Side-chain replacements in a minibinder against a thioredoxin-like protein

The binder covers a surface of loops and adjoining helices on a thioredoxin-like protein from Bacteroidota. This surface combines aromatic side chains, exposed backbone groups and charges of both signs. All structures and effects on binding described here are computed by a prediction model, and none has been measured.

Target sequence: MKFIFLLFISFLTPPAIWSGNFNETAKIAKSSNKLILINFSGSDWCGPCIRLKNEIFVTEVFEKFASENLLLVRADFPRQKKNKLPEAQVKLNETLAERYNNDGKFPFTLLVNSEGKILKTWDGLPKENAAQFVKQLEALSQKK

Starting binder sequence: DFYYYIEELYRLRFRMKHLPFKGGGRKARRFERLKEILEELFEELNDLLDELEENEEEGNYEAVRRIIRKIIKVTIKILIVAIRMIILAA

Folding the sequences together gives this model.
């Protein structure tokens, strides 16, 4: 009897790349004709923010869609000294919050165009699962 | 639950940091001083929360109770300073 071993090669979707710099991302969005997803988070104190990351943003369905179709910006506001951001990044996050999150919602997620026009917002943890969230992004990305 | 209220305090920290103030002179200096005091209180709260987490992991429940009492005291101070900032900005 000959045993045939089948090698199953699984391809992992690479993690999505989240920029800390909205202005540089907007320049790329303009030249690539992509939308920007912005997320405001408290990564070490906000339970719903942690759930949003784990239940949507790190999923394969989201990461595949985002890598092909979106640019991603995160503004994080951690509390713990071990998670302290560089001062320049803190200033970028605060400037972005003055523009888009002046009333301090956490989590708060926005889809904007390359000029920063708001197309949709999600206040708090979305009720939709990752696949349904991506469907919303697909629909909005096809509208002109 | 206890962590729900901690989350609300950190949402409050953000909102107070971004509270608009349009006055000038002495009122503006008082408002900025209150912002500094509020940040000092949140730094104290951060340290207490880290100490709480460490003592919970070690099972030091007498220390846990003492730290919780300190957190309550700091929270009261935070709320008082936040109210003063809101009144001054009104």
């Amino acid at each position: 009897m000959k045993f045939i071993f089948l090698l199953f090669i699984s391809f992992l979707t690479p993690p999505a790349i989240w920029s800390g710099n909205f202005n540089e991302t907007a320049k790329i969005a303009k030249s690539s004709n992509k939308l920007i997803l912005i997320n405001f988070s408290g990564s070490d104190w906000c339970g719903p923010c942690i759930r949003l990351k784990n239940e949507i943003f790190v999923t394969e369905v989201f990461e595949k869609f985002a890598s092909e179709n979106l640019l991603l910006v995160r503004a994080d506001f951690p509390r713990q000294k071990k998670n302290k951001l560089p001062e320049a990044q803190v200033k970028l996050n605060e400037t972005l919050a003055e523009r888009y999150n002046n009333d301090g919602k956490f989590p708060f997620t926005l889809l904007v165009n390359s000029e920063g026009k708001i197309l949709k917002t999600w206040d708090g943890l979305p009720k939709e699962n990752a696949a349904q969230f991506v469907k919303q992004l697909e629909a909005l990305s096809q509208k002109k | 639950d206890f962590y729900y209220y901690i989350e609300e305090l950190y949402r409050l920290r953000f909102r107070m940091k971004h509270l608009p103030f349009k006055g000038g002179g002495r009122k503006a200096r008082r408002f900025e001083r209150l912002k500094e005091i509020l940040e000092e209180l949140f730094e104290e709260l951060n340290d207490l929360l880290d100490e709480l987490e460490e003592n919970e992991e070690e099972g030091n429940y007498e220390a846990v109770r003492r730290i919780i009492r300190k957190i309550i005291k700091v929270t009261i101070k935070i709320l008082i300073v936040a109210i003063r900032m809101i009144i001054l900005a009104a």

Helix 1 of the 90-residue binder lies across target residues W45, C46, F77 and F106 and reaches E94. Helix 2 faces the target's R79 and K81. Each variant is built on the current lead, initially the starting design, and compared with it. Replacements always refer to the binder.

The first variant is F14K/N46L. F14 rests against the target's F77, A97, G104 and F106, while N46 contacts R79 and hydrogen bonds to its backbone. The pair is predicted to destabilize the complex severely. The binder adopts another pose, with K14 making no lasting contact and L46 grazing target R51 and E55. Lysine probably suits the aromatic patch poorly, although losing the asparagine may matter too.

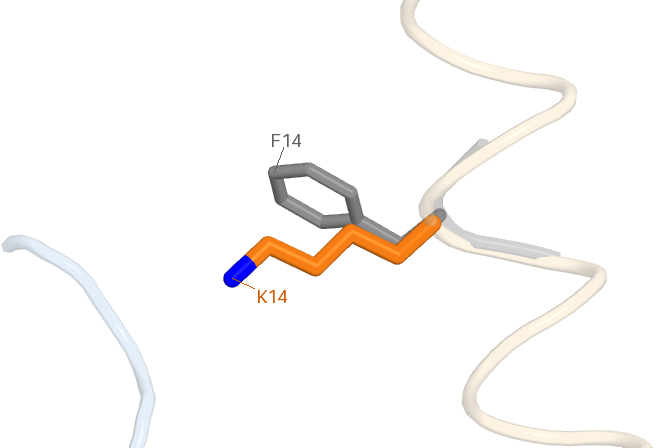
F14K, with the old binder laid onto the new pose and no target residue near enough to draw; close-ups show old side chains in gray, new ones in orange and target residues in blue. Each close-up shows one of several predicted models, with close polar atoms joined by dashes; the discussion ignores those that don't recur across predictions.

E7I/R11F/F14L/H18E alters much of helix 1. E7 and R11 hydrogen bond to the target backbone at G47 and F106, respectively, F14 covers the aromatic patch, and H18 touches target E94. The calculation strongly disfavors this variant and finds no reliable pose. Neither isoleucine nor phenylalanine can make those hydrogen bonds, one plausible cause among several.

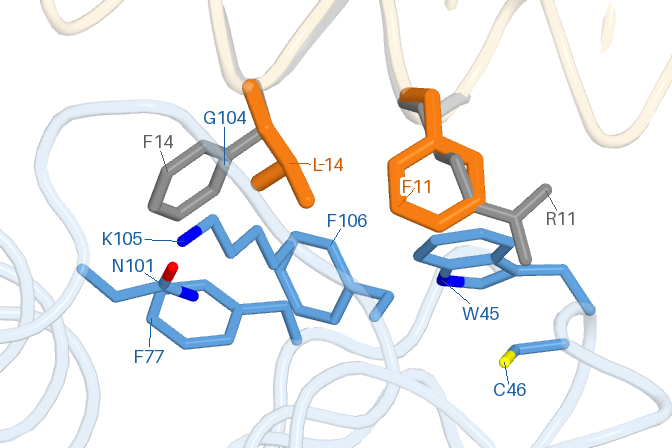
F14L and R11F laid onto the earlier pose, near target W45, C46, F77 and F106.

E7N/D47V replaces the glutamate beside target C46 and G47 and the aspartate paired with target K81. It ranks far worse, and its placement on the target is uncertain. Either lost negative charge could be responsible.

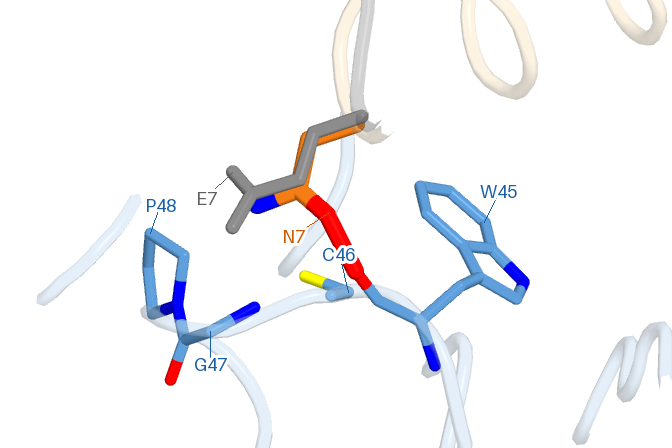
E7N beside target W45, C46, G47 and P48.

In N46D/L49V, both original residues lie against target R79, with N46 also bonded to its backbone. The modelled interface improves, making this the current lead. D46 keeps the hydrogen bond and adds a salt bridge to R79, while V49 still touches the arginine. Charge pairing is the likely benefit, though the replacements are not tested separately.

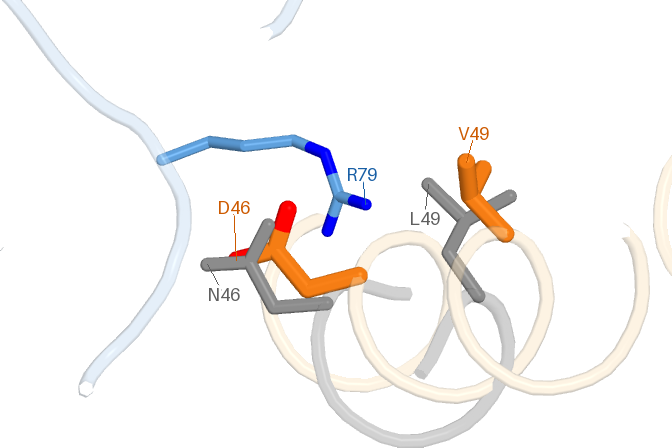
N46D and L49V around target R79.

R13Y/F14Y/R15A/H18F returns to helix 1. F14 occupies the aromatic patch, R15 bonds to the target backbone at D103 and G104, and R13 and H18 only brush target R79 and E94, respectively. The set is predicted to stabilize the complex and is carried forward. Y14 packs against target W45, F77 and F106, and F18 spreads over F77, E94, A97, E98 and N102, whereas Y13 and A15 make little or no contact. Broader packing may outweigh the lost hydrogen bonds, but no single replacement can be credited.

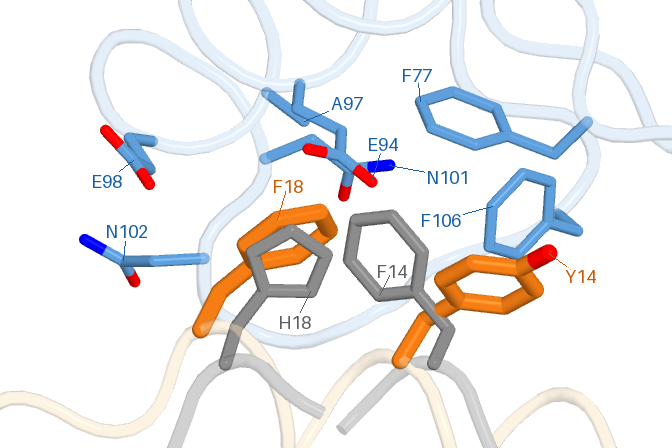
F14Y and H18F among target F77, E94, A97, E98, N102 and F106.

A15R/F18R puts arginines in place of an alanine that skims target N102 to G104 and the phenylalanine over A97 and its neighbors. The ranking hardly moves, so the lead stands. R15 meets target D103, and R18 lies against A97 and N102. At target R79, Y14 gains a hydrogen bond while helix 2 loses several contacts. These acidic, polar surroundings appear to accept arginine about as well as a ring.

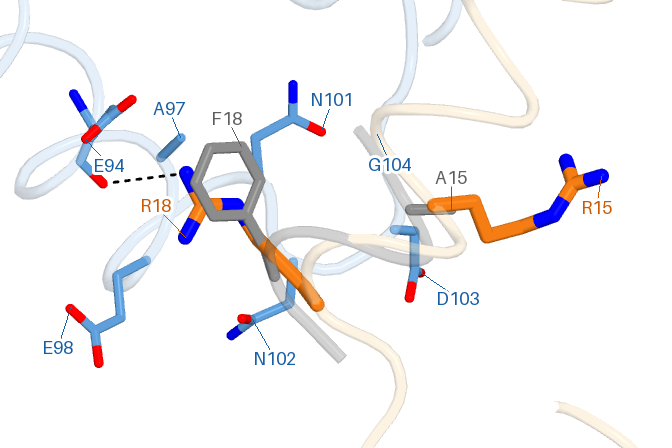
F18R and A15R near target E94, A97, N102 and D103.

E7Q/Y14F/A15R/E56I changes E7, at target W45, C46 and G47, and Y14, on the aromatic patch, along with the peripheral A15 and noncontacting E56. The modelled interface deteriorates sharply. Yet Q7 and F14 keep their predecessors' contacts, and the losses elsewhere, such as R11 packing against target F106, seem modest. The contacts explain little here; the missing charge at position 7 is one possibility.

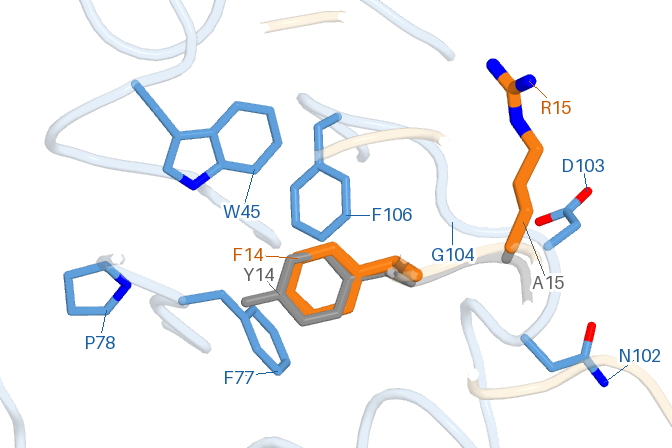
Y14F and A15R with target W45, F77, D103, G104 and F106.

Y14W/F18H exchanges the rings that cover target F106 and A97, respectively. It ranks worse. The pose shifts: W14 reaches target G104 as well as the aromatic patch, H18 bonds to the backbone of N102, and the binder's R11 and K17 lose packing. The bulkier tryptophan may be displacing the helix.

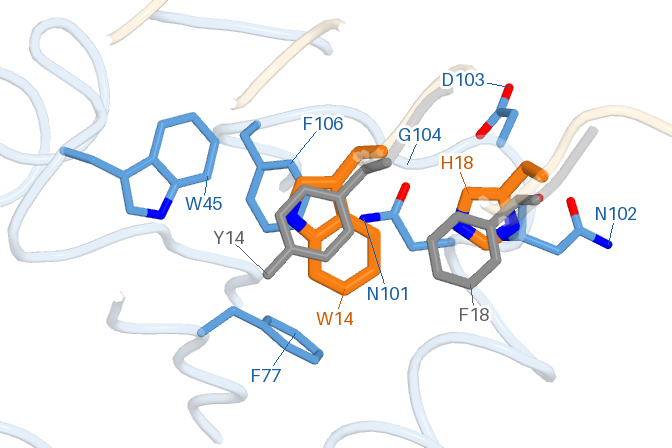
F18H and Y14W, with the old binder laid onto the new pose, near target W45, F77, N102 and F106.

E7R/D47E reverses the charge beside target G47 and lengthens the partner of target K81. The combination is predicted to be highly damaging. R7 touches only target W45, and E47 no longer forms the salt bridge. Target G47 lies at the start of a helix, where free backbone NH groups generally attract a carboxylate, so arginine is probably a poor match.

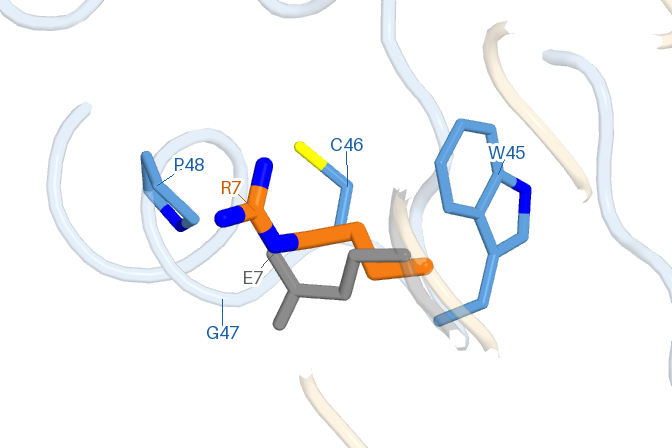
E7R beside target W45, C46, G47 and P48.

In R11Y/E53Y, the outgoing arginine packs against target W45 and F106 and bonds to the F106 backbone, while the glutamate pairs with target R79. The calculation shows no clear preference, and the lead is retained. Y11 covers target W45, C46 and F106, Y53 meets Q80, and Y13 and Y14 engage R79 as helix 2 contacts recede. Aromatic packing may compensate for the lost hydrogen bond.

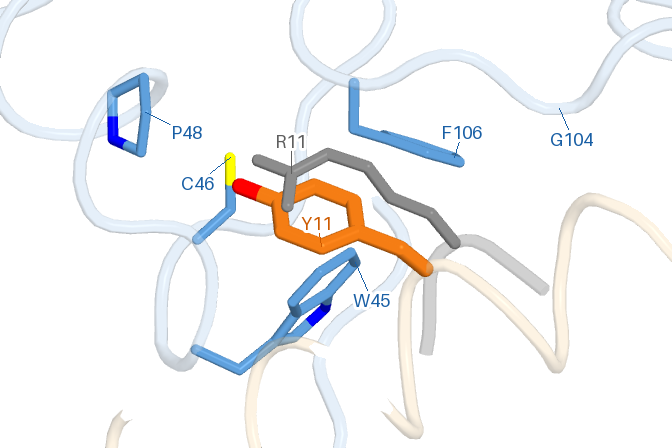
R11Y among target W45, C46, P48, G104 and F106.

A15S/F18H alters the light contact near target D103 and the broad one around A97. It is predicted to be tolerated, without a gain. S15 touches target D103, and H18 sits against A97, E98 and N102. Since histidine is acceptable here, tryptophan becomes the likelier culprit in Y14W/F18H.

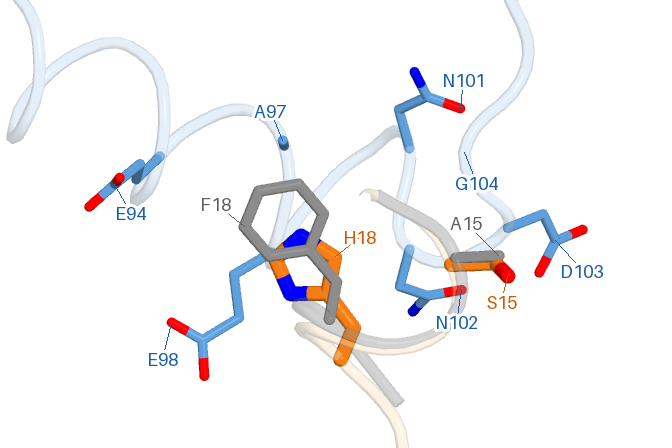
F18H and A15S near target A97, E98, N102 and D103.

E7R/Y10I replaces the glutamate bonded to target G47 and the tyrosine spanning target W45 and R79. This variant ranks much worse. I10 keeps both partners, but R7 again loses target C46 and G47. Helix 2 loosens at R79 too, as it does in tolerated variants, so suspicion falls mainly on position 7.

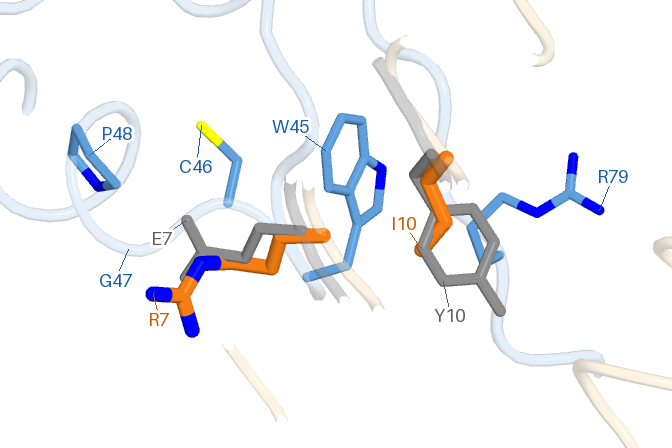
E7R and Y10I with target W45, C46, G47, P48 and R79.

E7N/K17P/F18M/E53D involves the bond to target G47, the packing around A97, and the salt bridges from K17 to target E94 and from E53 to target R79. A large destabilization is predicted. N7 bonds to the backbone of target W45 instead, M18 touches only E98 and N102, and P17 and D53 lose contact. Proline may also distort helix 1, so the causes cannot be separated.

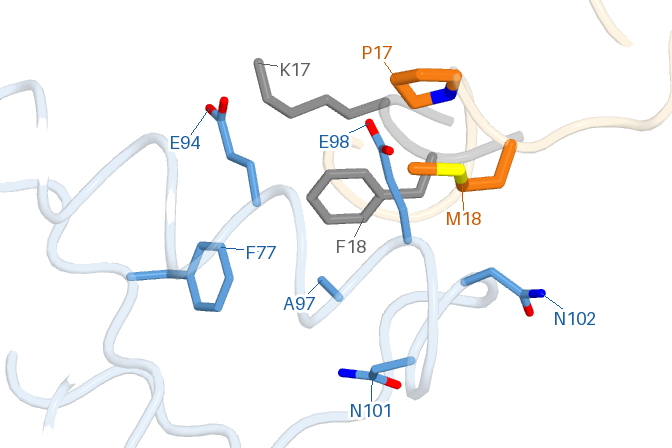
F18M and K17P near target F77, E94, A97, E98 and N102.

F2M/A28R/D50E/E53M changes F2 and A28, which have no stable target contact, and D50 and E53, which form salt bridges with target R79. The calculation favors it, and it becomes the current lead. M2, R28 and E50 make no lasting contact, and M53 just reaches target Q80. Y14 gains a hydrogen bond to R79 while helix 2 loosens there. Similar rearrangements occur without benefit in earlier variants, so the contacts do not account for the gain.

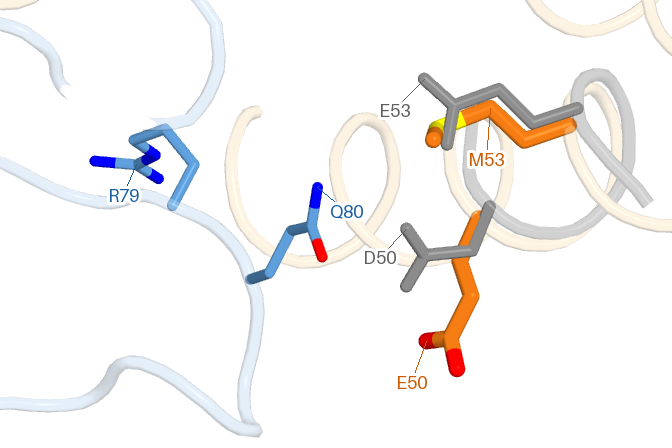
D50E and E53M beside target R79 and Q80.

E7V/R11S shortens the side chains that bond to the target backbone at G47 and F106. The predicted complex is far less stable. V7 retains only target W45, and S11 scarcely reaches the surface. Losing both hydrogen bonds and much of the surrounding packing probably loosens this end of the helix.

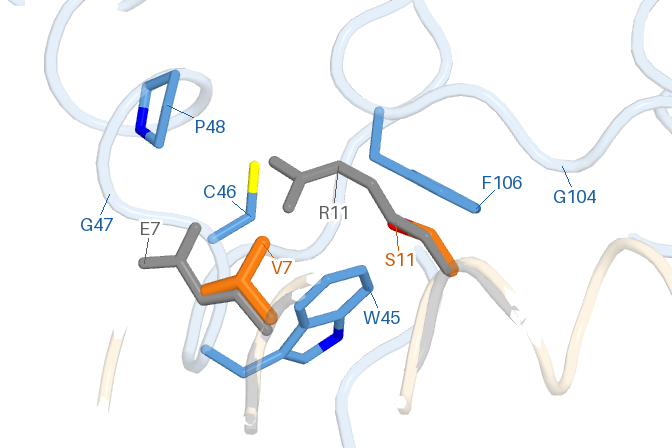
R11S and E7V near target W45, C46, G47 and F106.

R11Q/Y14F/A15R/F18R replaces R11 at target W45 and F106, Y14 with its bond to target R79, the peripheral A15, and F18 over target A97. It is disfavored by the calculation. Q11 keeps the backbone bond but stops packing against F106, F14 cannot hydrogen bond to R79, and R18 pairs with target E94. Because A15R/F18R is neutral in an earlier lead, positions 11 and 14 are the likelier causes.

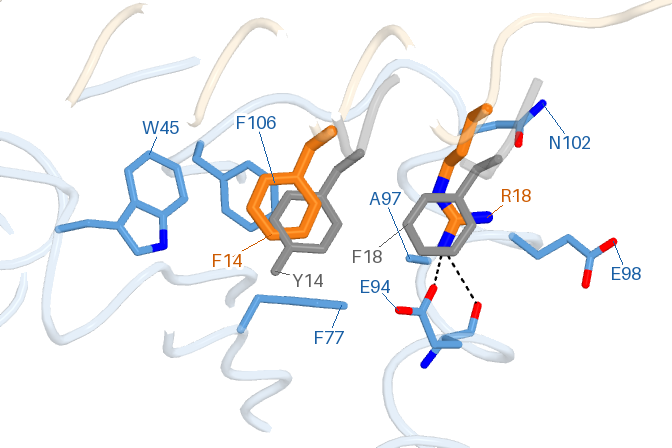
Y14F and F18R among target W45, F77, E94, N102 and F106.

E7P/K17R changes the residues that engage target G47 and E94, respectively. The modelled interface deteriorates. R17 preserves the salt bridge, though with less packing, while P7 touches only target W45. The missing carboxylate is again a plausible explanation.

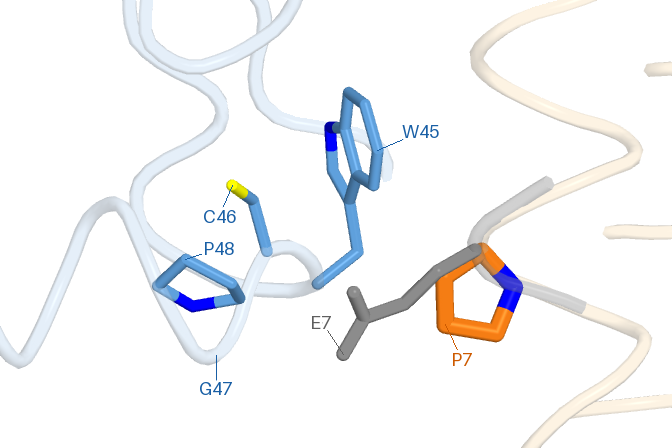
E7P beside target W45, C46, G47 and P48.

Y14H/A15R/F18R/I86K replaces the rings over target F106 and A97, the alanine near D103, and a noncontacting isoleucine in helix 3. It ranks level with the current lead, which is kept. H14 holds target F77 and F106, R15 touches D103, R18 pairs with E94, and K86 stays clear. A smaller ring thus seems adequate in this setting, even without a bond to R79.

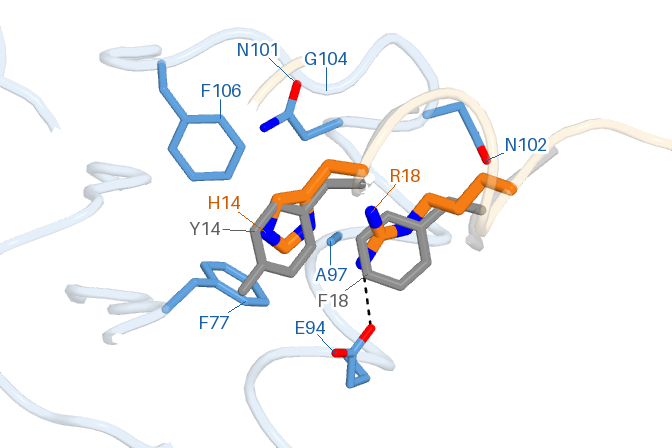
F18R and Y14H near target F77, E94, A97 and F106.

The best design overall carries N46D/L49V, R13Y/F14Y/R15A/H18F and F2M/A28R/D50E/E53M. It ranks far better than the starting design, and its interface is predicted with confidence.

Final binder sequence: DMYYYIEELYRLYYAMKFLPFKGGGRKRRRFERLKEILEELFEELDDLVEELMENEEEGNYEAVRRIIRKIIKVTIKILIVAIRMIILAA

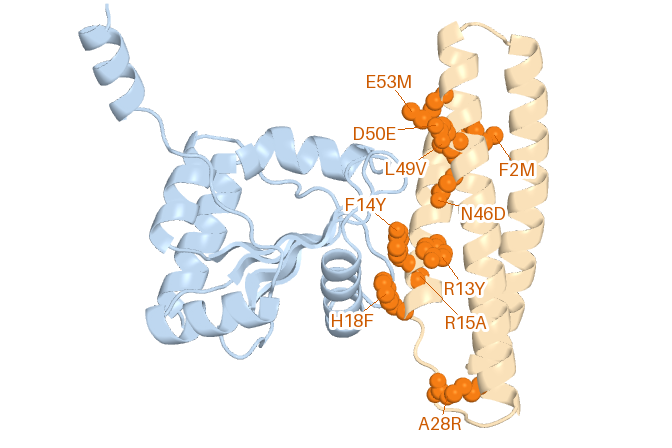
The final complex, with the target pale blue, the binder pale orange and side chains that differ from the start as orange spheres.

Against this target, the predictions favor a helix anchored by glutamate at binder position 7, bonded to the backbone of target G47. Every variant lacking it ranks worse, although each carries other replacements too. Y10 spans target W45 and R79, and position 11 appears to need a large side chain, arginine or tyrosine, covering W45 and F106. Position 14 suits a moderately sized ring against target F77 and F106, with tyrosine in the best design.

The edges of the modelled interface allow more freedom. Position 15 accepts alanine, serine or arginine, and position 18 accepts phenylalanine, histidine or arginine. The favored design pairs its K17, D46 and D47 with target E94, R79 and K81, respectively, but further salt bridges to R79 seem dispensable. The calculations argue against removing or reversing the charge at position 7 and, less directly, against a short side chain at 11, lysine, leucine or tryptophan at 14, and proline within helix 1.